The target is Ubiquitin-related modifier 1.

Target sequence: MTTDTEINPESARPEAHGSLSVTVEFTGGLEMLFSNERKHSVTLPARLSDGGRPSISFLLEYLVKNVMKDERKELFMLEDNVRPGILVLINDADWELEGEEKYELQPADNIVFVSTLHGG

Starting antibody Fv, with VH and VL each numbered sequentially: VH: QVQLVQSGAEVKKPGASVKVSCKASGYTFTDYVINWMRQAPGQGLEWMGWIMIIFGFTTYADKFQGRVTFTLDTSISTAYMELSRLRSDDTAVYYCARNELDSGQRLDYWGQGTLVTVSS VL: DVVMTQSPLSLPVTLGQPASISCRSSQSLLNSDGDNLLHWYLQKPGQSPQLLIYLGSNRFSGVPDRFSGSGSGTDFTLKISRVEAEDVGVYYCMQVSPTPYTFGQGTKLEIK

Predicted structure:
């Protein structure tokens, strides 16, 4: 956990050849659905087949399909969005401030999912 | 003082069901996960599954899927494990144990165990 | 399923001498957070298991400092620097990476 140091520009790599890397974290019990692994490095295409950029919506589908070990996707995702009771932080800000599921991911974004009692 | 107190020993015939209770005290029940394990006579420990109390989410080991059900009565801080269609090889001591959310599933306190004997 | 293999299965030890128990997993238990998803438990005669070491190397509250855990990935070791009579029992490692969570077969420590 010594990674708060900024990488200098020469060591930083933009996502080459159409890929994008983000960090995803699961807490509040959600980590149990993802092999008790809180932090995941996720690599996504930088461009989708329609030419658009990956959003949180795309990330959610990716996580359920490729990262989540429990087949019951409704424990995490409901009707193409996070289930009620999951908070989403984008770089430490509540996603409501950033456009929610339509937020377009940026290289090195940190996306945190927290399961809470008070849901939605 | 954290305690998990289980119901008493049971003798069952093959084909019957058994329901073991696990009453928690000395901590905030809903902040934890209850895991169930069993130990056949002279054998090692076997994990059966968990229930995440705050949401009622369950996960069962594949071996027990379809025969085991975990339930809760949060008004009395009690978890239950019901195993159906019992066979003689279900004879074991059954344990409940808790883990804190975000703890990496370390089982810090265990119930005293409940012997279930299945015989004709 | 992840297979956890302990050795030795029987461990007679002279009081005051060190003891060492090995646990090997069929796949790496090291996660991207740098944590090893493995715990050690002791089941004393006639008792429920009790937590000793969590996440490979951390002593649980109240566990004497003669107990230590080490290793990473697939190979883990529990050490007792000076065995006492109260350490008698069966030691289990447990992986909590993928479900189903699995235990080693147990190592029975006895005083010879």

Every complex described here is a computed model, so the structures and binding outcomes are predictions, not measurements.

## Mutant 1

What happens when VH phenylalanine 57 changes to aspartate?

The mutant scores below the starting design, which remains the current lead. Neither can be placed reliably on the target, so contacts cannot explain the drop.

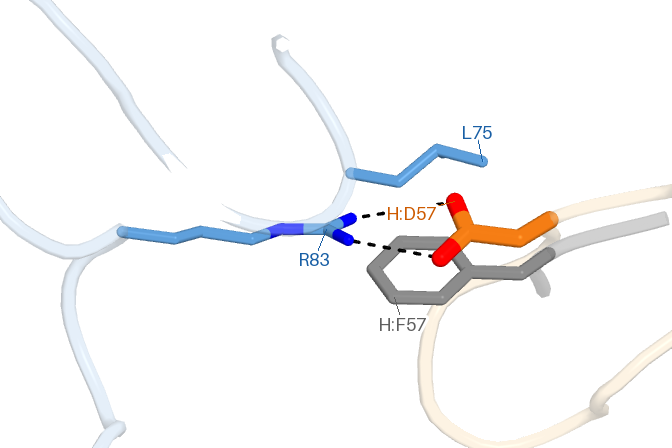
VH phenylalanine 57 (gray) to aspartate (orange), with target Leu75 and Arg83 in blue. In every panel, a dashed line is a polar contact in that particular model; the text counts only contacts that most of the models share.

## Mutant 2

How does VL serine 32 to glutamine fare?

Predicted binding is about the same, and the mutation is set aside. The Fv still has no well-defined position on the target.

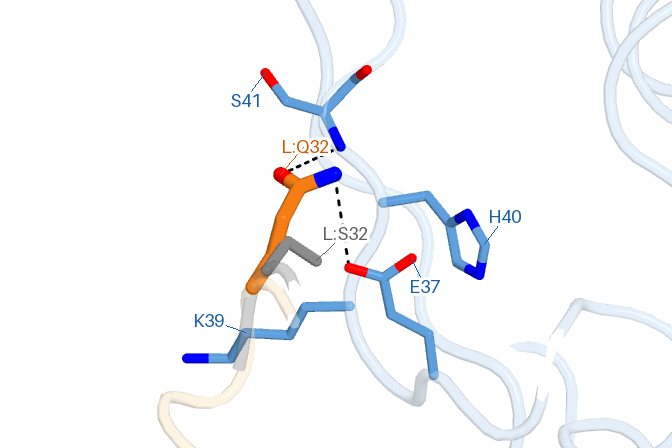
VL serine 32 to glutamine, with target Glu37, Lys39, His40 and Ser41.

## Mutant 3

What does VH phenylalanine 55 to aspartate do?

It scores level with the current lead and is not kept. Both models are too uncertain to interpret.

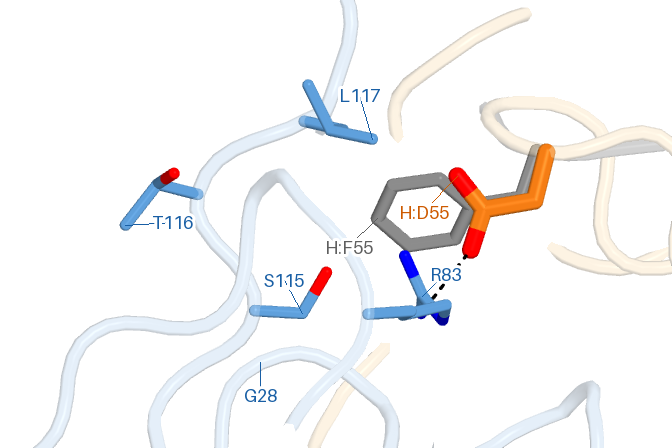
VH phenylalanine 55 to aspartate, with target Arg83, Ser115 and Leu117.

## Mutant 4

What follows from pairing VH methionine 52 to tryptophan with VL serine 32 to glutamine?

The pair is predicted to improve binding and becomes the current lead. A credible complex appears for the first time. In CDR-H2, VH Trp52 rests against target Gly29, Leu30, Met32 and Ser115. In CDR-L1, VL Gln32 lies against target Glu37, hydrogen-bonds to it through its own backbone, and also bonds to the backbone of target Ser41.

The glutamine alone makes no difference in mutant 2, so the gain needs the tryptophan. Its broad ring probably anchors the Fv on this largely nonpolar patch.

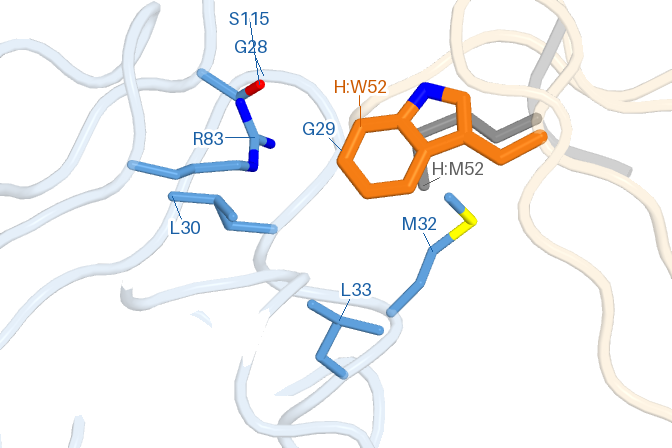
VH methionine 52 to tryptophan, with target Gly29, Leu30, Met32 and Ser115.

## Mutant 5

How do VH aspartate 102 to serine and VL valine 96 to proline fare together?

They score below the current lead and are dropped. In CDR-H3, VH Ser102 replaces a like-charge encounter with target Glu31 by a hydrogen bond, but loses the aspartate's packing against target Thr27. In CDR-L3, VL Pro96 keeps valine's backbone bond to target Asn36.

Elsewhere, some contacts form, while VH Trp50 leaves target Met32 and VH Trp52 leaves target Ser115. Lost packing may outweigh the relieved repulsion, though neither mutation can be blamed separately.

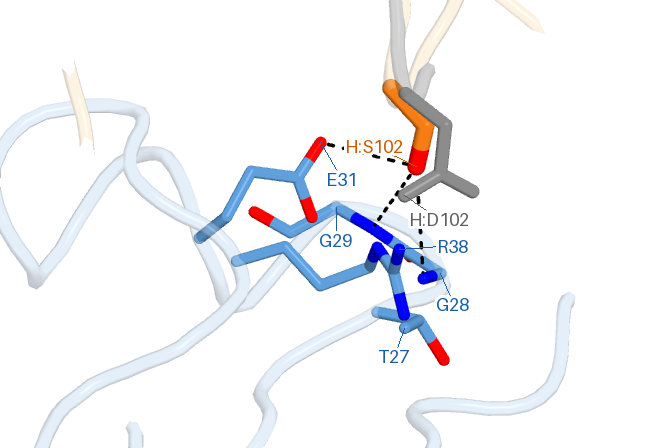
VH aspartate 102 to serine, with target Thr27, Gly28, Gly29 and Glu31.

## Mutant 6

What is the effect of VL glutamine 32 to serine?

This reversal is predicted to impair binding, so the glutamine stays. Serine keeps the backbone bond to target Glu37 but no longer packs against it, and bonds to the target backbone at Lys39 instead of Ser41. Glutamine therefore contributes once VH Trp52 is present, perhaps through its packing against target Glu37.

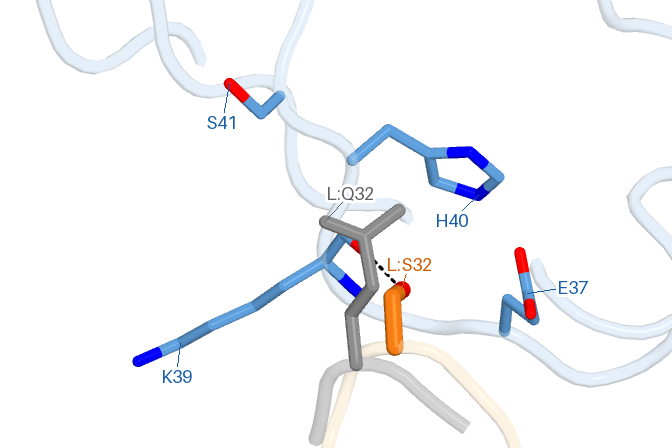
VL glutamine 32 to serine, with target Glu37, Lys39, His40 and Ser41.

## Mutant 7

How does VH leucine 101 to tyrosine compare with the current lead?

It scores far below, and leucine is retained. VH Leu101, in CDR-H3, fits against target Gly28 and Gly29, whereas with tyrosine the complex is no longer well defined. Glycines let a side chain come close to the backbone, and this spot may lack room for a bulky ring.

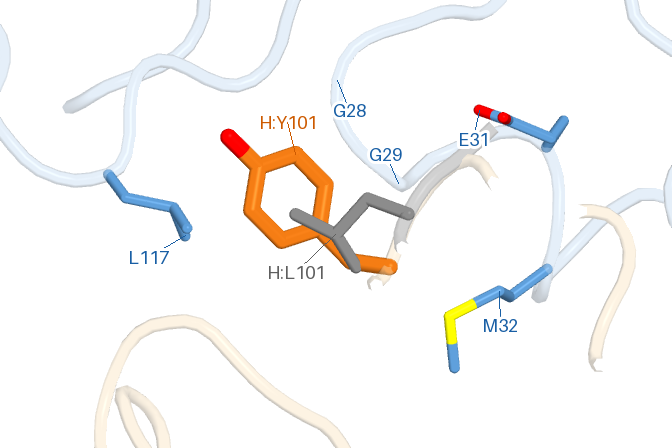
VH leucine 101 to tyrosine, with target Gly28, Gly29, Glu31 and Met32.

## Mutant 8

What does VH phenylalanine 55 to leucine do?

Predicted binding improves, making this mutant the current lead. In CDR-H2, phenylalanine leans on target Arg83, while leucine meets target Leu117, as neighboring VH Ile54 now does too. Bringing these aliphatic side chains together plausibly gives a better hydrophobic fit.

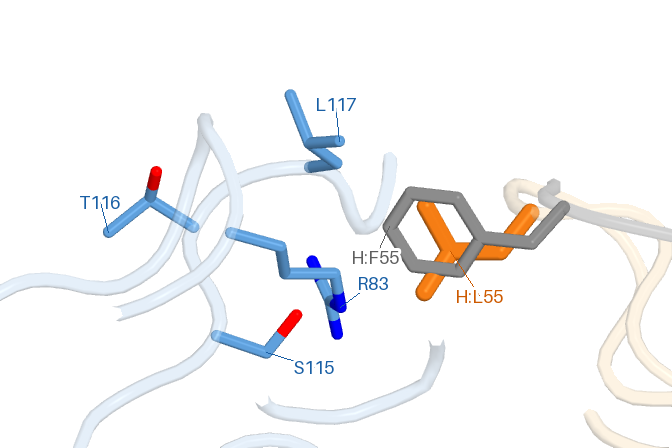
VH phenylalanine 55 to leucine, with target Arg83 and Leu117.

## Mutant 9

What happens when VH tryptophan 50 to isoleucine accompanies VL asparagine 31 to histidine?

The combination is predicted to impair binding severely and is discarded. In the current lead, VH Trp50 in CDR-H2 contacts target Met32, while VL Asn31 in CDR-L1 bonds to the backbone of target Asn36 and lies against Glu37. The mutant has no dependable binding orientation. Removing the large ring, replacing the compact amide, or both could be responsible.

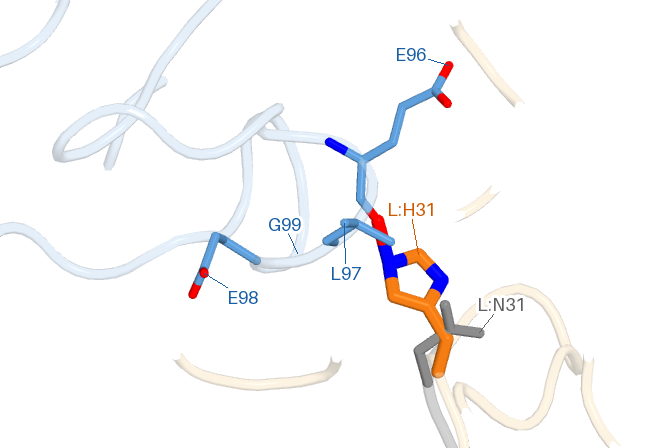
VL asparagine 31 to histidine, with the old binder overlaid on the new pose and target Glu96, Leu97, Glu98 and Gly99 drawn.

## Mutant 10

How do VH glutamine 105 to asparagine and VL glutamine 32 to threonine fare?

Together they leave predicted binding about unchanged, and neither is kept. In CDR-H3, VH Asn105 still meets target Met32 and trades packing against Asn36 for a hydrogen bond. VL Thr32 loses target His40 and Ser41, but keeps the Glu37 contacts and adds bonds to Glu37 and the Lys39 backbone. These gains may offset the losses here and elsewhere.

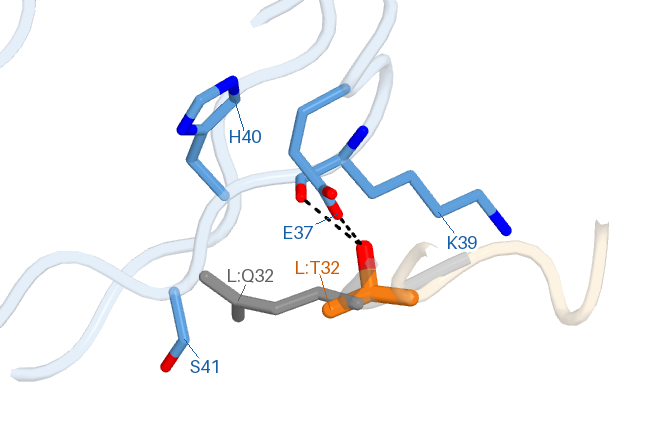
VL glutamine 32 to threonine, with target Glu37, Lys39, His40 and Ser41.

## Mutant 11

What comes of VL serine 97 to threonine?

The mutant scores on a par with the current lead, which stays. Either residue at this CDR-L3 position only grazes target Ser35 and Asn36, so an extra methyl group probably has little to act on.

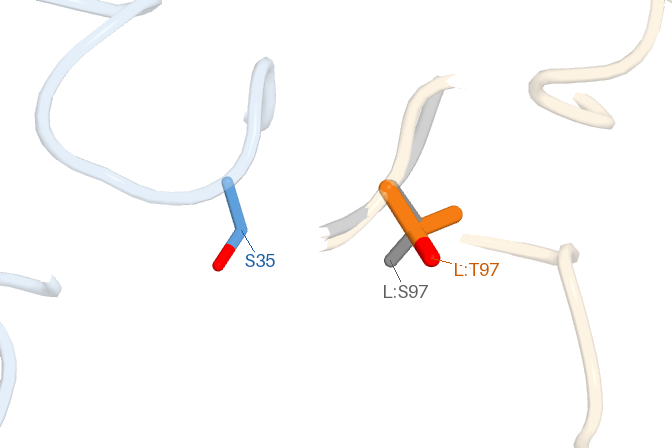
VL serine 97 to threonine, with target Ser35.

## Mutant 12

What is the effect of VL aspartate 33 to asparagine?

It is predicted to impair binding and is not carried forward. Both residues in this CDR-L1 position bond to the backbone of target Arg38 and Lys39, but asparagine lacks aspartate's packing against Arg38. A negative charge likely suits these basic neighbors better than a neutral amide, although contacts also shift elsewhere.

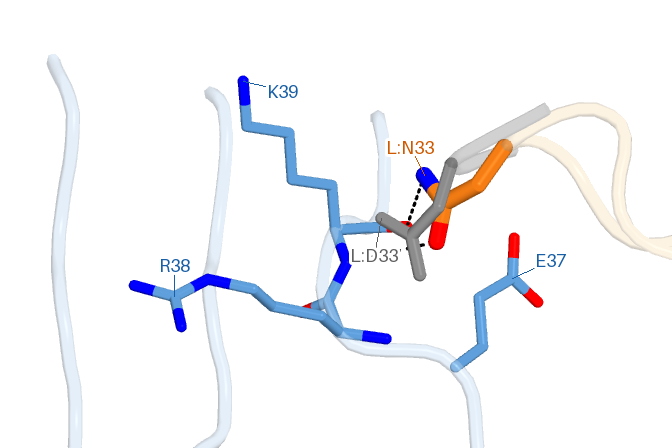
VL aspartate 33 to asparagine, with target Glu37, Arg38 and Lys39.

## Mutant 13

What follows from VH tryptophan 52 to isoleucine plus VH threonine 58 to serine?

This mutant scores below the current lead and is dropped. VH Ile52 holds on to target Met32 but loses Gly29, Leu30 and Ser115. VH Ser58, also in CDR-H2, preserves threonine's backbone bond to target Arg72. The missing ring is the likelier cause, though the pair alone cannot establish that.

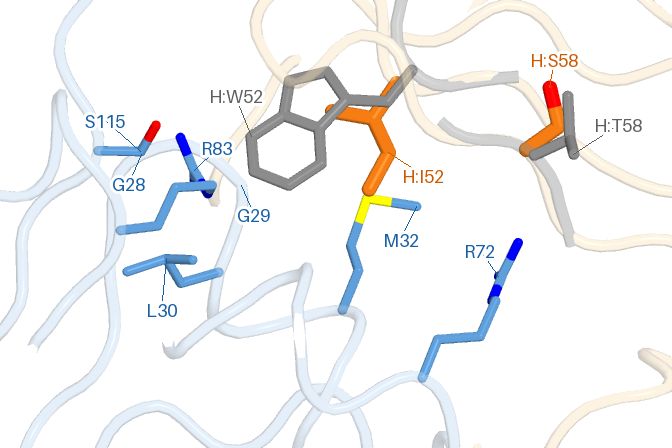
VH tryptophan 52 to isoleucine and threonine 58 to serine, with target Gly29, Leu30, Met32, Arg72 and Ser115.

## Mutant 14

How does VH glutamine 105 to methionine fare?

It scores above the current lead and takes its place. Glutamine touches target Met32 and Asn36, while methionine keeps only Met32, and VL Asn31 loses its bond to the target Asn36 backbone. No added contact explains the gain. A nonpolar side chain may simply be a better partner for target Met32 than an amide is.

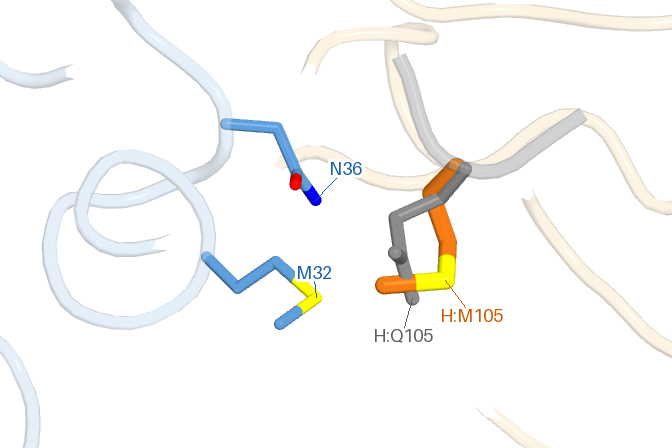
VH glutamine 105 to methionine, with target Met32 and Asn36.

## Mutant 15

What does VH tryptophan 52 to isoleucine do on its own?

The mutation is predicted to impair binding, so tryptophan remains. Again isoleucine reaches only target Met32, and VH Leu101 also comes away from target Gly28 and Gly29. This supports the reading of mutant 13: the patch seems to need a broad ring, beyond mere hydrophobicity.

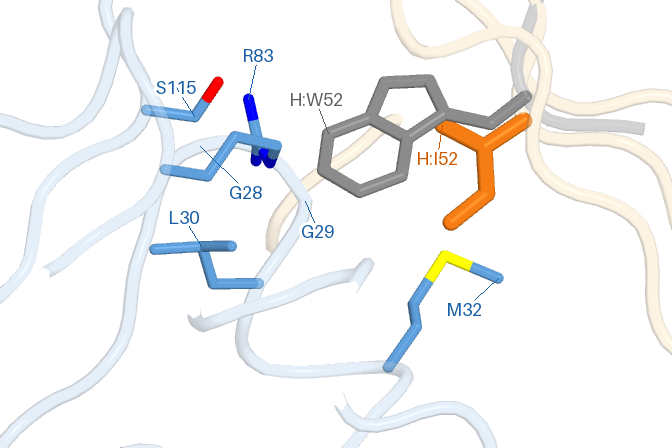
VH tryptophan 52 to isoleucine, with target Gly28, Gly29, Leu30, Met32 and Ser115.

## Mutant 16

What happens with VH threonine 59 to valine?

Predicted binding holds about steady, and threonine is kept. Lacking a hydroxyl, valine loses this CDR-H2 position's bond to target Arg72 and only brushes Glu71. VH Thr58 loses its bond to that arginine too, but VH Phe57 gains packing against target Leu33 and Arg72, which may compensate.

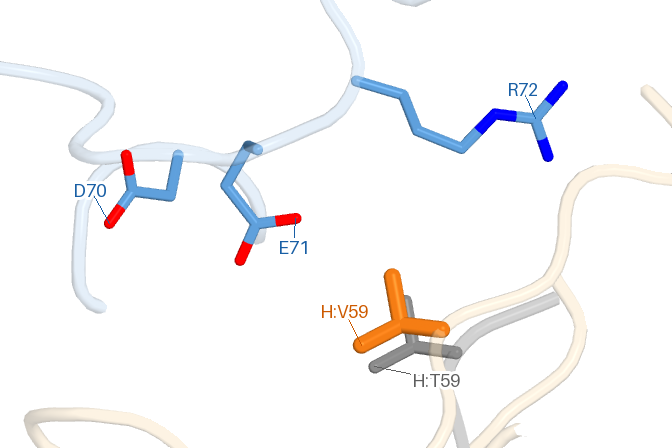
VH threonine 59 to valine, with target Asp70, Glu71 and Arg72.

## Mutant 17

How does VH aspartate 31 to tyrosine compare with the current lead?

The two score alike, so the mutation is left out. In CDR-H1, aspartate skims target Gly119, whereas tyrosine settles against target Leu117. That new contact apparently brings little net benefit.

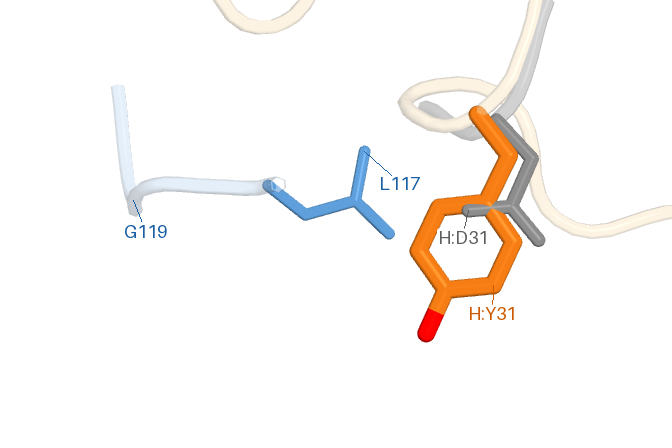
VH aspartate 31 to tyrosine, with target Leu117 and Gly119.

## Mutant 18

What comes of VL proline 98 to aspartate?

It is predicted to improve binding and joins the current lead. Proline in this CDR-L3 position has no lasting contact with the target, and aspartate only just reaches target Lys69. Charge attraction or a changed loop shape could help, but so slight a contact does not settle the cause.

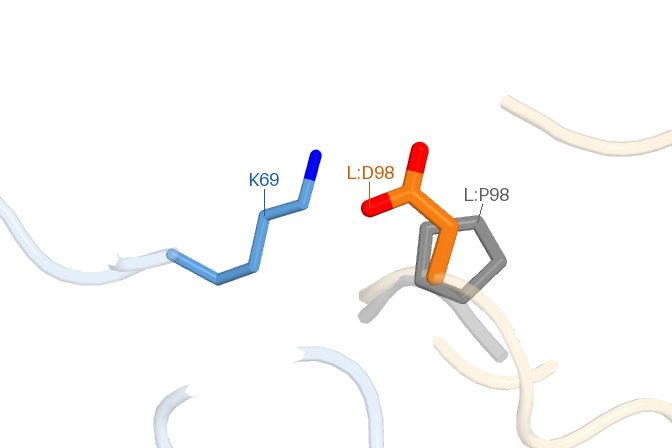
VL proline 98 to aspartate, with target Lys69.

## The final design

Mutant 18 is the best overall and scores far above the start, with a confidently modeled interface. In VH it carries methionine 52 to tryptophan, phenylalanine 55 to leucine and glutamine 105 to methionine. In VL it carries serine 32 to glutamine and proline 98 to aspartate.

Final sequence: VH: QVQLVQSGAEVKKPGASVKVSCKASGYTFTDYVINWMRQAPGQGLEWMGWIWIILGFTTYADKFQGRVTFTLDTSISTAYMELSRLRSDDTAVYYCARNELDSGMRLDYWGQGTLVTVSS VL: DVVMTQSPLSLPVTLGQPASISCRSSQSLLNQDGDNLLHWYLQKPGQSPQLLIYLGSNRFSGVPDRFSGSGSGTDFTLKISRVEAEDVGVYYCMQVSDTPYTFGQGTKLEIK

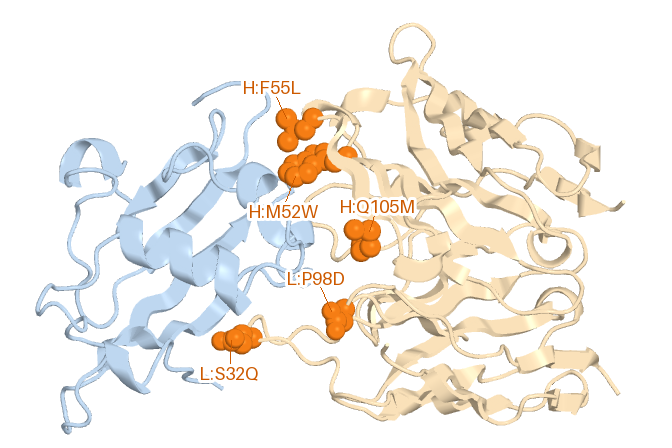
The final complex, with the target pale blue, the binder pale orange and side chains that differ from the start as orange spheres.

## What this target wants

The predictions favor a nonpolar VH surface around target Gly28 to Leu33. That means a broad aromatic ring at VH 52, leucine at VH 101 against the glycines, and methionine at VH 105 beside target Met32, with VH Val33 and Trp50 completing the patch. Leucine is preferred to phenylalanine at VH 55, although in the final model it is VH Ile54 that holds target Leu117.

From VL they favor polar partners for target Asn36 to Ser41, especially glutamine over serine at VL 32 and a negative charge at VL 33. Aspartate is also favored at VL 98, near target Lys69. The substitutions tried at VH 31, VH 59 and VL 97 make little difference.

The predictions argue against isoleucine at VH 52, tyrosine at VH 101, asparagine at VL 33 and, in the starting design, aspartate at VH 57. They also disfavor the paired replacements tried at VH Trp50 with VL Asn31 and at VH Asp102 with VL Val96, where each mutation's share remains unknown.